A minibinder against the radical SAM core domain of RlmN

This site asks a binder to cover nonpolar side chains, spread over loops and helices, while accommodating the charged and polar groups among them. It belongs to the radical SAM core domain of the probable dual-specificity RNA methyltransferase RlmN from Endomicrobium trichonymphae. All structures and binding outcomes here were computed, and none was measured.

The target sequence: ANGKNSVCISSQIGCPIMCAFCSSGKTKLARNLSRGEIIEQILQVENDTKEKISGILFMGMGEPMLNFNNLISVLNSLLSSKEFGIGKRHITVSSVGIVPAVKKLADDNFGVRLALSLHAVDERQRKKLVPDNLGFSIEDILKAGKYYLKKTNSHLTIEYVLVKGINISSADAHKLARLLKRCDLINSDVQVNLIPFNPVTDVQFQRPDKKSINKFKSILKLNGITVNVRQSKGANIN

The starting binder, 80 residues long: MQVFRLDVRGERRRDIERLVRDTERLVEANNYAYFADYDPDEGRVYVVTAPLIEDVPAVDLEVRVGSRVFRLHVNPDGSQ

The predicted pose of the binder on its target:
């Protein structure tokens, strides 16, 4: 993506995934957004900014895979040259790793980018950070990501929030590297986004220090992993 | 959230697709968000559910393919 006019859109009002570290996980699910409601978010931003939207991130409120039929309908509209004409490489769908839905999206072969909200290197860590998971193991989620890449020839982002005292040790970085290697995910089509925790909510987690972030990043880089550090500004651009 | 794994090996594809649609309809009618799909490599239908509204009641759903009957206890807290 050239990063010009990307918009982060919601797929649900509220979120069924109760992530312990993010503000969006504090809003209870109230309903799915319809196709028209999802598209209206884009049109409203275009109207407000007076600029065409060239990138779409399904990273706002909700889990897109639990609104799958509307997600598919919207993707068709976004990719259609007769409608939005947004290139597939400028669209990213995020998921906490609903394995069968990731595989279905791969088989549908829209070729859009996938982001997996992994956040941990072992199941105990993941339970602390993503308590309402479905029992899909970290390795199964990563294997679904590999399946997605193989089927679509697209791009995969592994989202990893860095939380002091939980998942940021040097040992954790080495575990992440071994997991990615074991799943054949160390290549140019895969990147890791490290997101330092930002305590802007009433959650009990702590911001990591810069030295720990840099060491974690360095270990991943030494293992051949493409790594970016992103600032957490919440789920919405608001 | 809950995941149900429905073993449909040996059933006809068209009957499995009807099972998926029937399951989606029943889950949605009971105010749960869902994903449902057939995985032919595993011979399973996956059904993932989450409460769609606050305080949604638990519900027992029955869905069929051929002579097989599946009972899904769908609840808001994800317990089986």
């Amino acid at each position: 993506a050239n990063g010009k006019n990307s918009v982060c859109i919601s797929s649900q009002i509220g979120c069924p995934i109760m992530c312990a570290f993010c503000s969006s996980g504090k809003t209870k699910l109230a309903r799915n957004l319809s196709r028209g409601e999802i598209i209206e978010q884009i049109l409203q931003v275009e109207n407000d900014t007076k600029e065409k939207i060239s990138g779409i991130l399904f990273m706002g409120m909700g889990e897109p895979m639990l609104n799958f039929n509307n997600l598919i309908s919207v993707l068709n509209s976004l990719l259609s040259s007769k409608e939005f004409g947004i290139g597939k490489r400028h669209i990213t769908v995020s998921s906490v790793g609903i394995v069968p839905a990731v595989k279905k999206l791969a088989d549908d072969n829209f070729g859009v980018r996938l982001a997996l909200s992994l956040h941990a290197v072992d199941e105990r860590q993941r339970k602390k950070l993503v308590p309402d998971n479905l029992g899909f193991s970290i390795e199964d989620i990563l294997k679904a990501g590999k399946y997605y890449l193989k089927k679509t020839n697209s791009h995969l982002t592994i989202e990893y929030v860095l939380v002091k005292g939980i998942n940021i040790s040097s040992a954790d970085a080495h575990k992440l590297a071994r997991l990615l290697k074991r799943c054949d995910l160390i290549n140019s089509d895969v990147q890791v986004n490290l997101i330092p925790f930002n305590p802007v909510t009433d959650v009990q987690f702590q911001r990591p220090d810069k030295k720990s972030i840099n060491k974690f990043k360095s270990i991943l880089k030494l293992n051949g992993i493409t790594v970016n550090v992103r600032q957490s500004k919440g789920a919405n651009i608001n | 959230m809950q995941v149900f794994r429905l073993d449909v090996r040996g059933e006809r594809r068209r009957d499995i697709e009807r099972l998926v649609r029937d399951t989606e309809r029943l889950v949605e009618a009971n105010n749960y968000a869902y994903f449902a799909d057939y995985d032919p490599d595993e011979g399973r239908v996956y059904v993932v559910t989450a409460p769609l509204i606050e305080d949604v009641p638990a519900v027992d759903l029955e869905v069929r393919v051929g002579s097989r009957v599946f009972r899904l206890h769908v609840n808001p807290d994800g317990s089986q």

Trial 1 made two edits in a binder loop, L to Q at position 52 and P to K at position 57. L52 lay against target L29 and R31, while P57 had no lasting contact. The modelled interface improved, and this became the current lead. Q52 kept both partners and added target A30, and K57 stayed free. Glutamine may suit this partly polar patch, although the two edits were not separated.

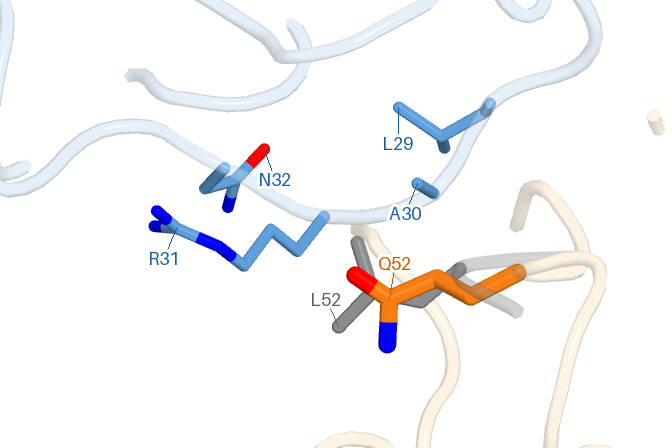
L to Q at position 52, with the old side chain gray, the new one orange, and target L29, A30, R31 and N32 blue. In every panel, a dashed line is a polar contact in that particular model; the text follows the consensus of the predictions, so the two can differ.

Trial 2 combined F to V at position 35, on the binder's second strand, with Y to M at position 46, on its third. F35 sat among target F68, P100, A101 and K104, and Y46 also met P100. The pair was predicted to be severely damaging. No reliable pose emerged, perhaps because two rings covering a nonpolar surface had gone.

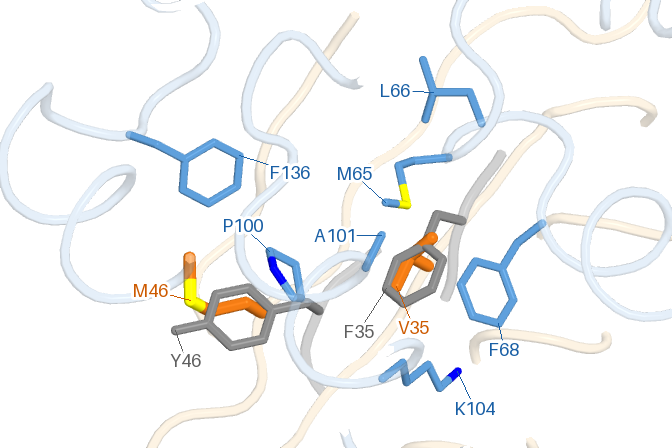
F to V at position 35 and Y to M at position 46, with target F68, P100, A101 and K104.

Trial 3 changed Q to F at position 2, a first-strand residue that grazed target L134. The variant was far inferior by the score and could not be placed with confidence. So slight a contact does not explain the loss.

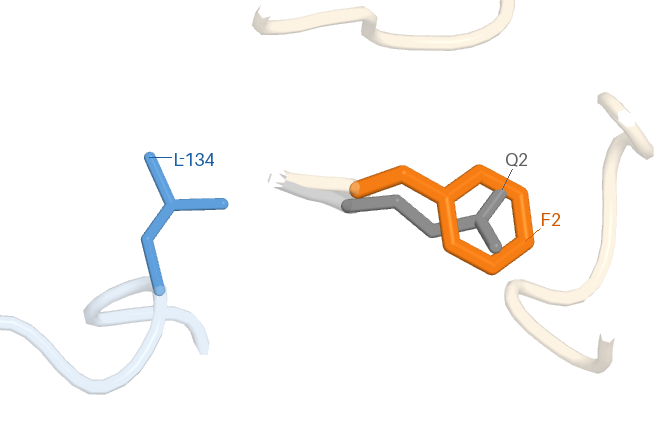
Q to F at position 2, beside target L134.

Trial 4 changed I to S at position 53. This loop isoleucine rested on target K28 and A30 and shared a backbone hydrogen bond with target L29. The edit was predicted to be advantageous and joined the current lead. Serine only brushed L29, so added contact was not the reason; possibly a small polar residue let the loop settle more comfortably.

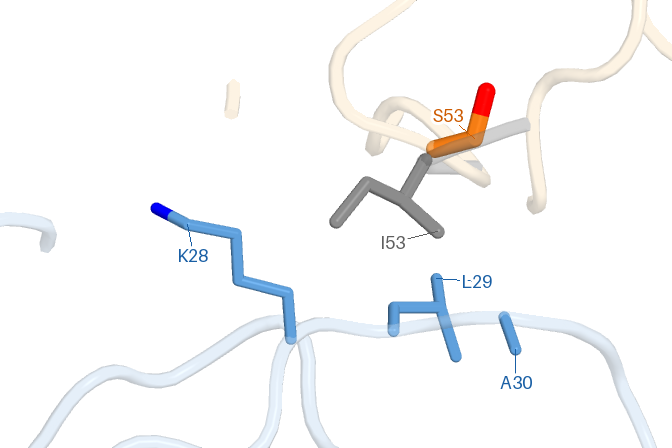
I to S at position 53, with target K28, L29 and A30.

Trial 5 changed D to M at position 39, where the second strand formed a salt bridge with target K103. The edit was predicted to be tolerated, with no real gain, and was not kept. Methionine lay against target P100 and K103, suggesting an even trade of charge pairing for nonpolar contact.

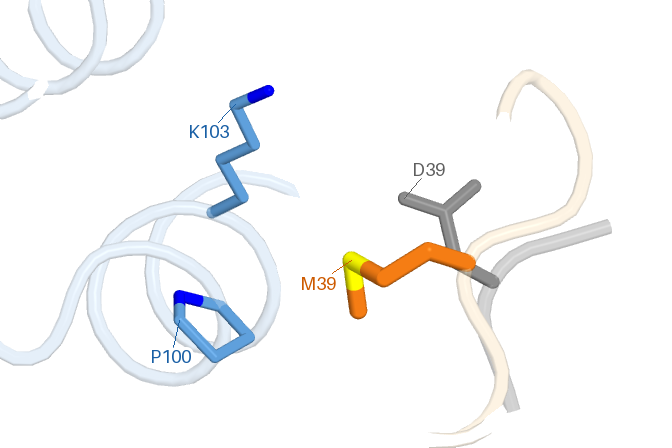
D to M at position 39, with target P100 and K103.

Trial 6 combined F to W at position 35, Y to R at position 46 and E to Y at position 54. Both original rings touched target P100, while the loop glutamate had no steady partner. A much weaker binder was expected, and its pose was uncertain. Extra bulk or charge beside the proline could have been responsible.

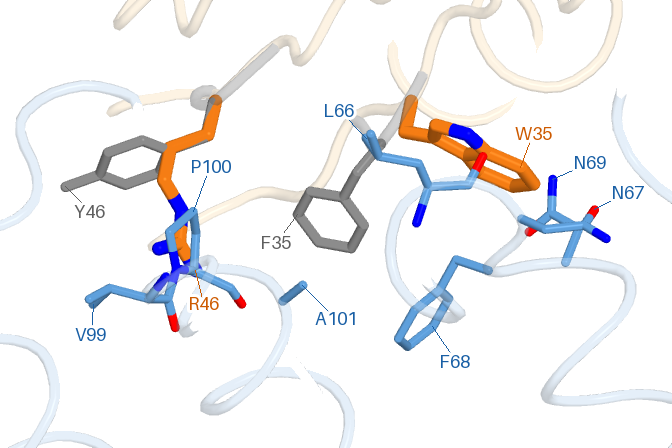
F to W at position 35 and Y to R at position 46, laid onto the earlier pose near target F68, P100 and A101.

Trial 7 changed P to F at position 51 and Q to W at position 52. P51 ended the third strand and skimmed target L29; Q52 now touched target R31 and hydrogen-bonded to the backbone of N32. This variant was far inferior by the score, with no dependable pose. Two large rings may have crowded the junction or cost it that hydrogen bond.

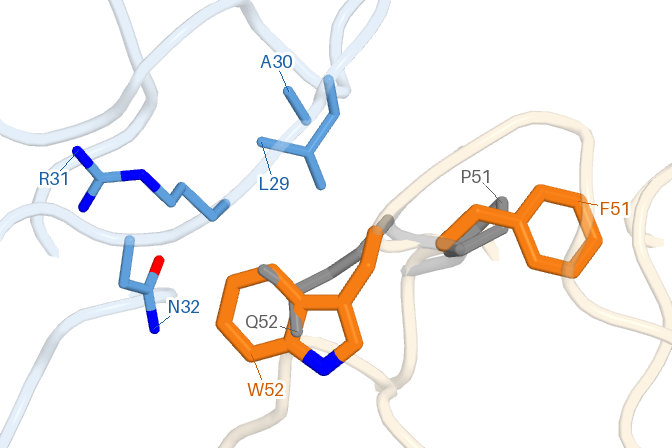
P to F at position 51 and Q to W at position 52, with target L29 through N32.

Trial 8 changed E to L at position 24, in the binder's first helix, which just reached target N69. The prediction was severely damaging, and the binder's placement became unreliable. Leucine cannot hydrogen-bond to an asparagine side chain, but the faint original contact hardly accounts for so large an effect.

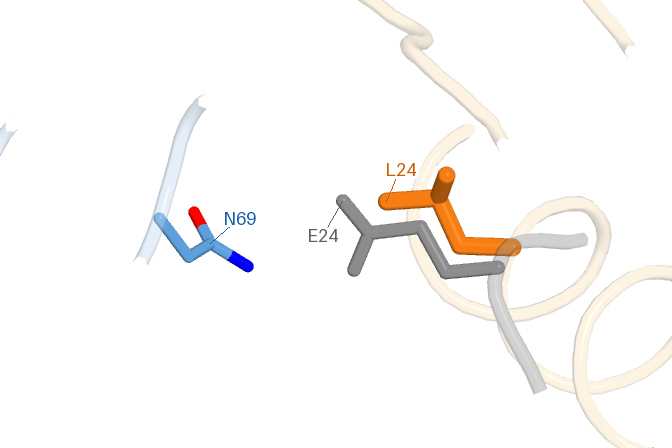
E to L at position 24, beside target N69.

Trial 9 changed Y to E at position 34, on the second strand, where tyrosine lightly touched target M65, L66, N67 and N69. The variant was expected to be a far weaker binder and had no convincing pose. Glutamate may have disfavored the strand or brought charge too near nonpolar residues.

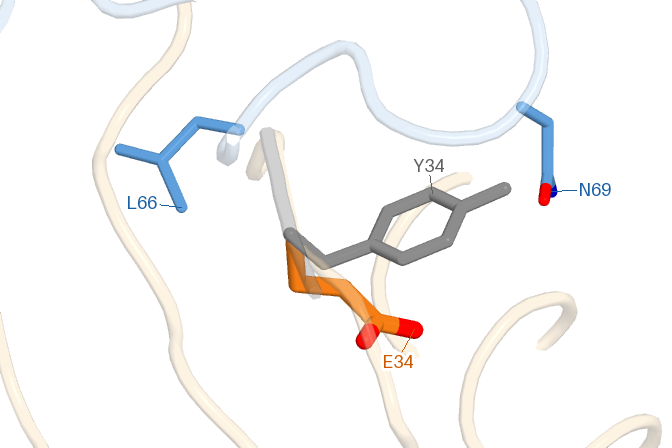
Y to E at position 34, laid onto the earlier pose beside target L66 and N69.

Trial 10 made neighboring edits: A to G at position 33, Y to Q at position 34 and F to L at position 35. A33 grazed target Q12, L29, N32 and L66, while Y34 and F35 extended the contact toward target N69 and P100. The set was predicted to be highly damaging. The pose was unresolved, plausibly because the strand lost two rings and gained a flexible glycine.

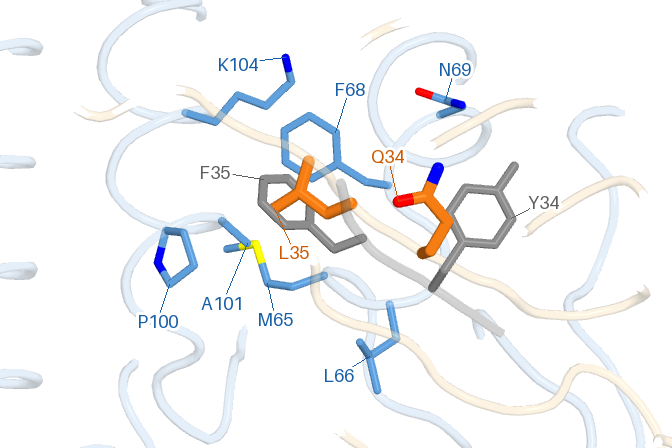
Y to Q at position 34 and F to L at position 35, with target L66, F68, N69 and P100.

Trial 11 changed Q to V at position 2, at the fringe of target L134. The modelled interface deteriorated sharply. Valine kept that marginal contact, but binder M1 lost its backbone hydrogen bond to target D132. With phenylalanine also disfavored here, glutamine may help position the binder's N terminus, though the contacts leave the cause unclear.

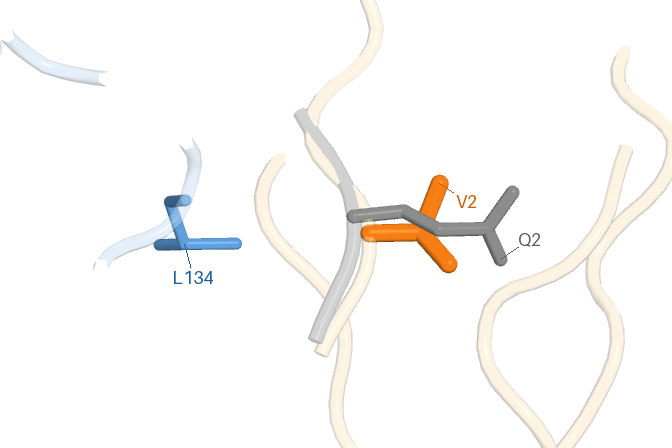
Q to V at position 2, beside target L134.

Trial 12 paired M to N at position 1 with R to L at position 5. M1 nestled against target P16, I17, D132 and L134, with its backbone bond to D132, and R5 on the first strand brushed target F136. By the score the pair was greatly inferior, and no trustworthy pose remained. Losing methionine's nonpolar reach is a reasonable but unisolated explanation.

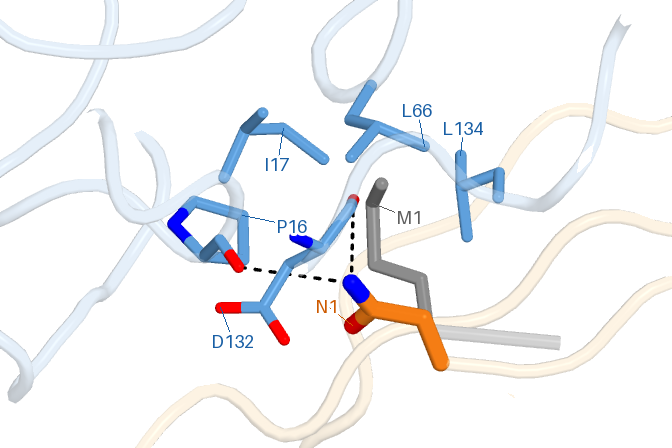
M to N at position 1, with target P16, I17, D132 and L134.

Trial 13 changed A to Y at position 33 and E to N at position 54. Alanine had only glancing contacts around target N32 and L66, and glutamate had none that persisted. The modelled interface deteriorated greatly. N54 stayed free, yet Y33 met target Q12, P16, A30, R31, N32 and L66 and hydrogen-bonded to the backbones of I13 and R31. Meanwhile binder M1 lost its hold on target P16 and D132, so the ring may have won its contacts by displacing a neighbor.

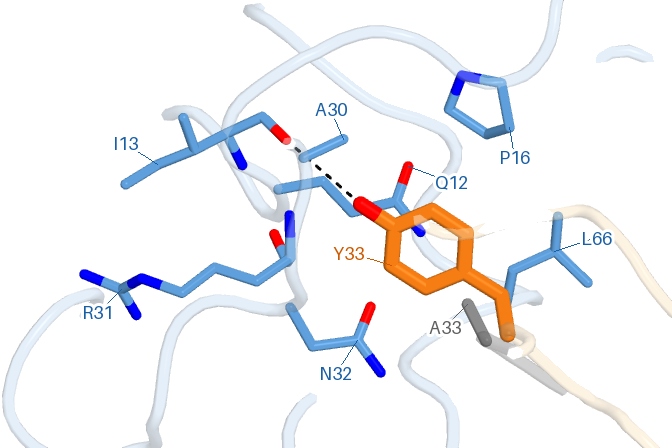
A to Y at position 33, with target Q12, I13, P16, R31 and N32.

Trial 14 combined E to N at position 24, near target N69, with F to W at position 35, against target F68 and P100. A much weaker binder was expected, with no secure placement. Tryptophan may be too large here, but again it had not been tried alone.

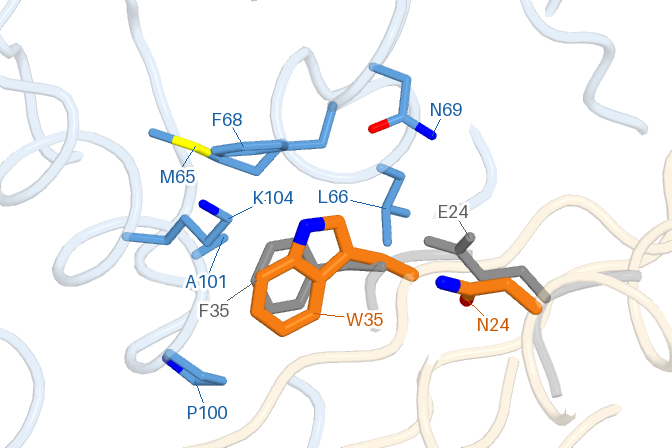
E to N at position 24 and F to W at position 35, with target F68, N69, P100 and K104.

Trial 15 changed D to Y at position 37, a second-strand residue lying against target K104. The edit was predicted to be strongly damaging. Tyrosine reached target P100, K103 and K104 and hydrogen-bonded to D107, and binder Y46 gained target F136. However, binder M1 no longer leaned on target D132, nor binder V48 on target L134. The large ring probably shifted how the sheet was seated.

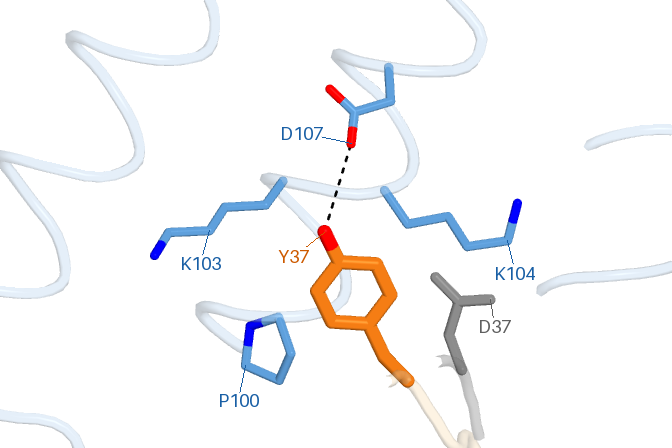
D to Y at position 37, with target P100, K103, K104 and D107.

Trial 16 combined D to G at position 37, D to M at position 39 and V to I at position 48. The aspartates met target K104 and K103 respectively, and V48 on the third strand touched target L66, I98 and L134. The variant was superior by the score and became the current lead. G37 had no steady contact, M39 covered target P100 and K103, and I48 exchanged target I98 for F136. Binder E24 gained a hydrogen bond to target N69, while binder M1 lost its bond to target D132. Since M39 alone had been neutral, the gain may reflect less bulk at 37, fuller packing at 48, or the combination.

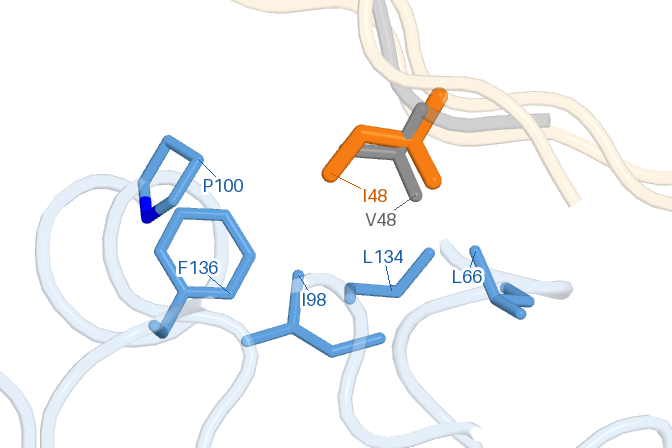
V to I at position 48, with target L66, I98, L134 and F136.

Trial 17 changed F to R at position 35, the ring against target F68, P100, A101 and K104. This single edit was predicted to be severely damaging and left no credible pose. A flexible cation is probably a poor substitute on a nonpolar patch bordered by lysine.

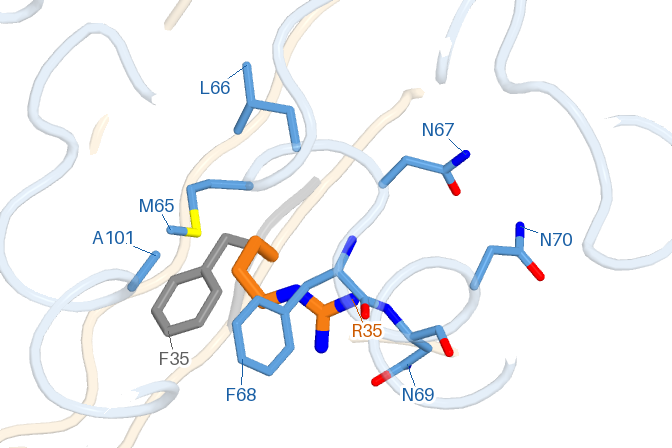
F to R at position 35, laid onto the earlier pose near target M65, F68, N69 and A101.

Trial 18 changed E to K at position 54, which by now formed a salt bridge with target K28. The charge reversal was predicted to be tolerated, and the current lead stood. Lysine found no steady partner, suggesting that the bridge had contributed little.

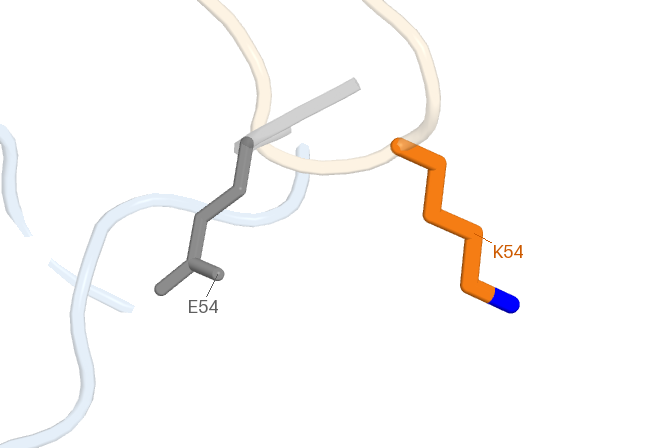
E to K at position 54, with the old binder laid onto the new pose and no target residue near enough to draw.

The best design came from trial 16 and was far superior to the start by the score. It carried G37, M39, I48, Q52, S53 and K57.

Its sequence: MQVFRLDVRGERRRDIERLVRDTERLVEANNYAYFAGYMPDEGRVYVITAPQSEDVKAVDLEVRVGSRVFRLHVNPDGSQ

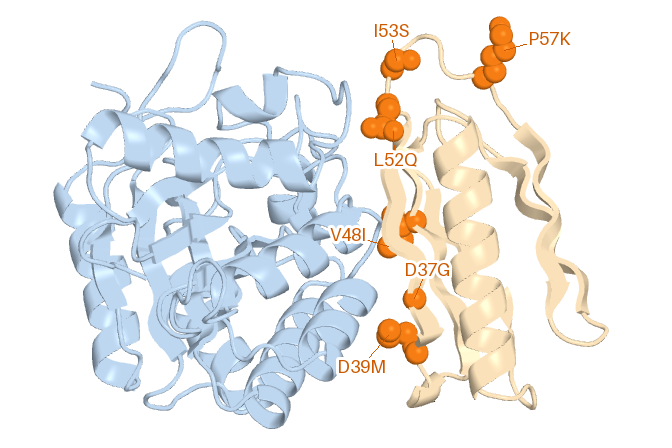
The final complex, with the target pale blue, the binder pale orange and the side chains changed from the start as orange spheres.

The predictions favor a binder sheet with well-fitted nonpolar side chains: phenylalanine at 35 against target F68, P100, A101 and K104, tyrosine at 46 over P100, a branched aliphatic residue at 48 against L66, L134 and F136, and alanine at 50 on P16. Methionine at 1 covers target P16, I17 and L134, helped by valine at 3. Around these they favor polar links, from binder E24 to target N69, binder Q52 to the target N32 backbone, and the backbone of binder Y34 to that of target L66. Small residues suit binder positions 33, 37 and 53, while the salt bridges at 39 and 54 appear dispensable. The predictions argue against replacing binder F35, putting an acid at 34, making 2 or 24 nonpolar, or adding large rings at 33, 37 or the 51 and 52 pair, even where a ring brings new contacts.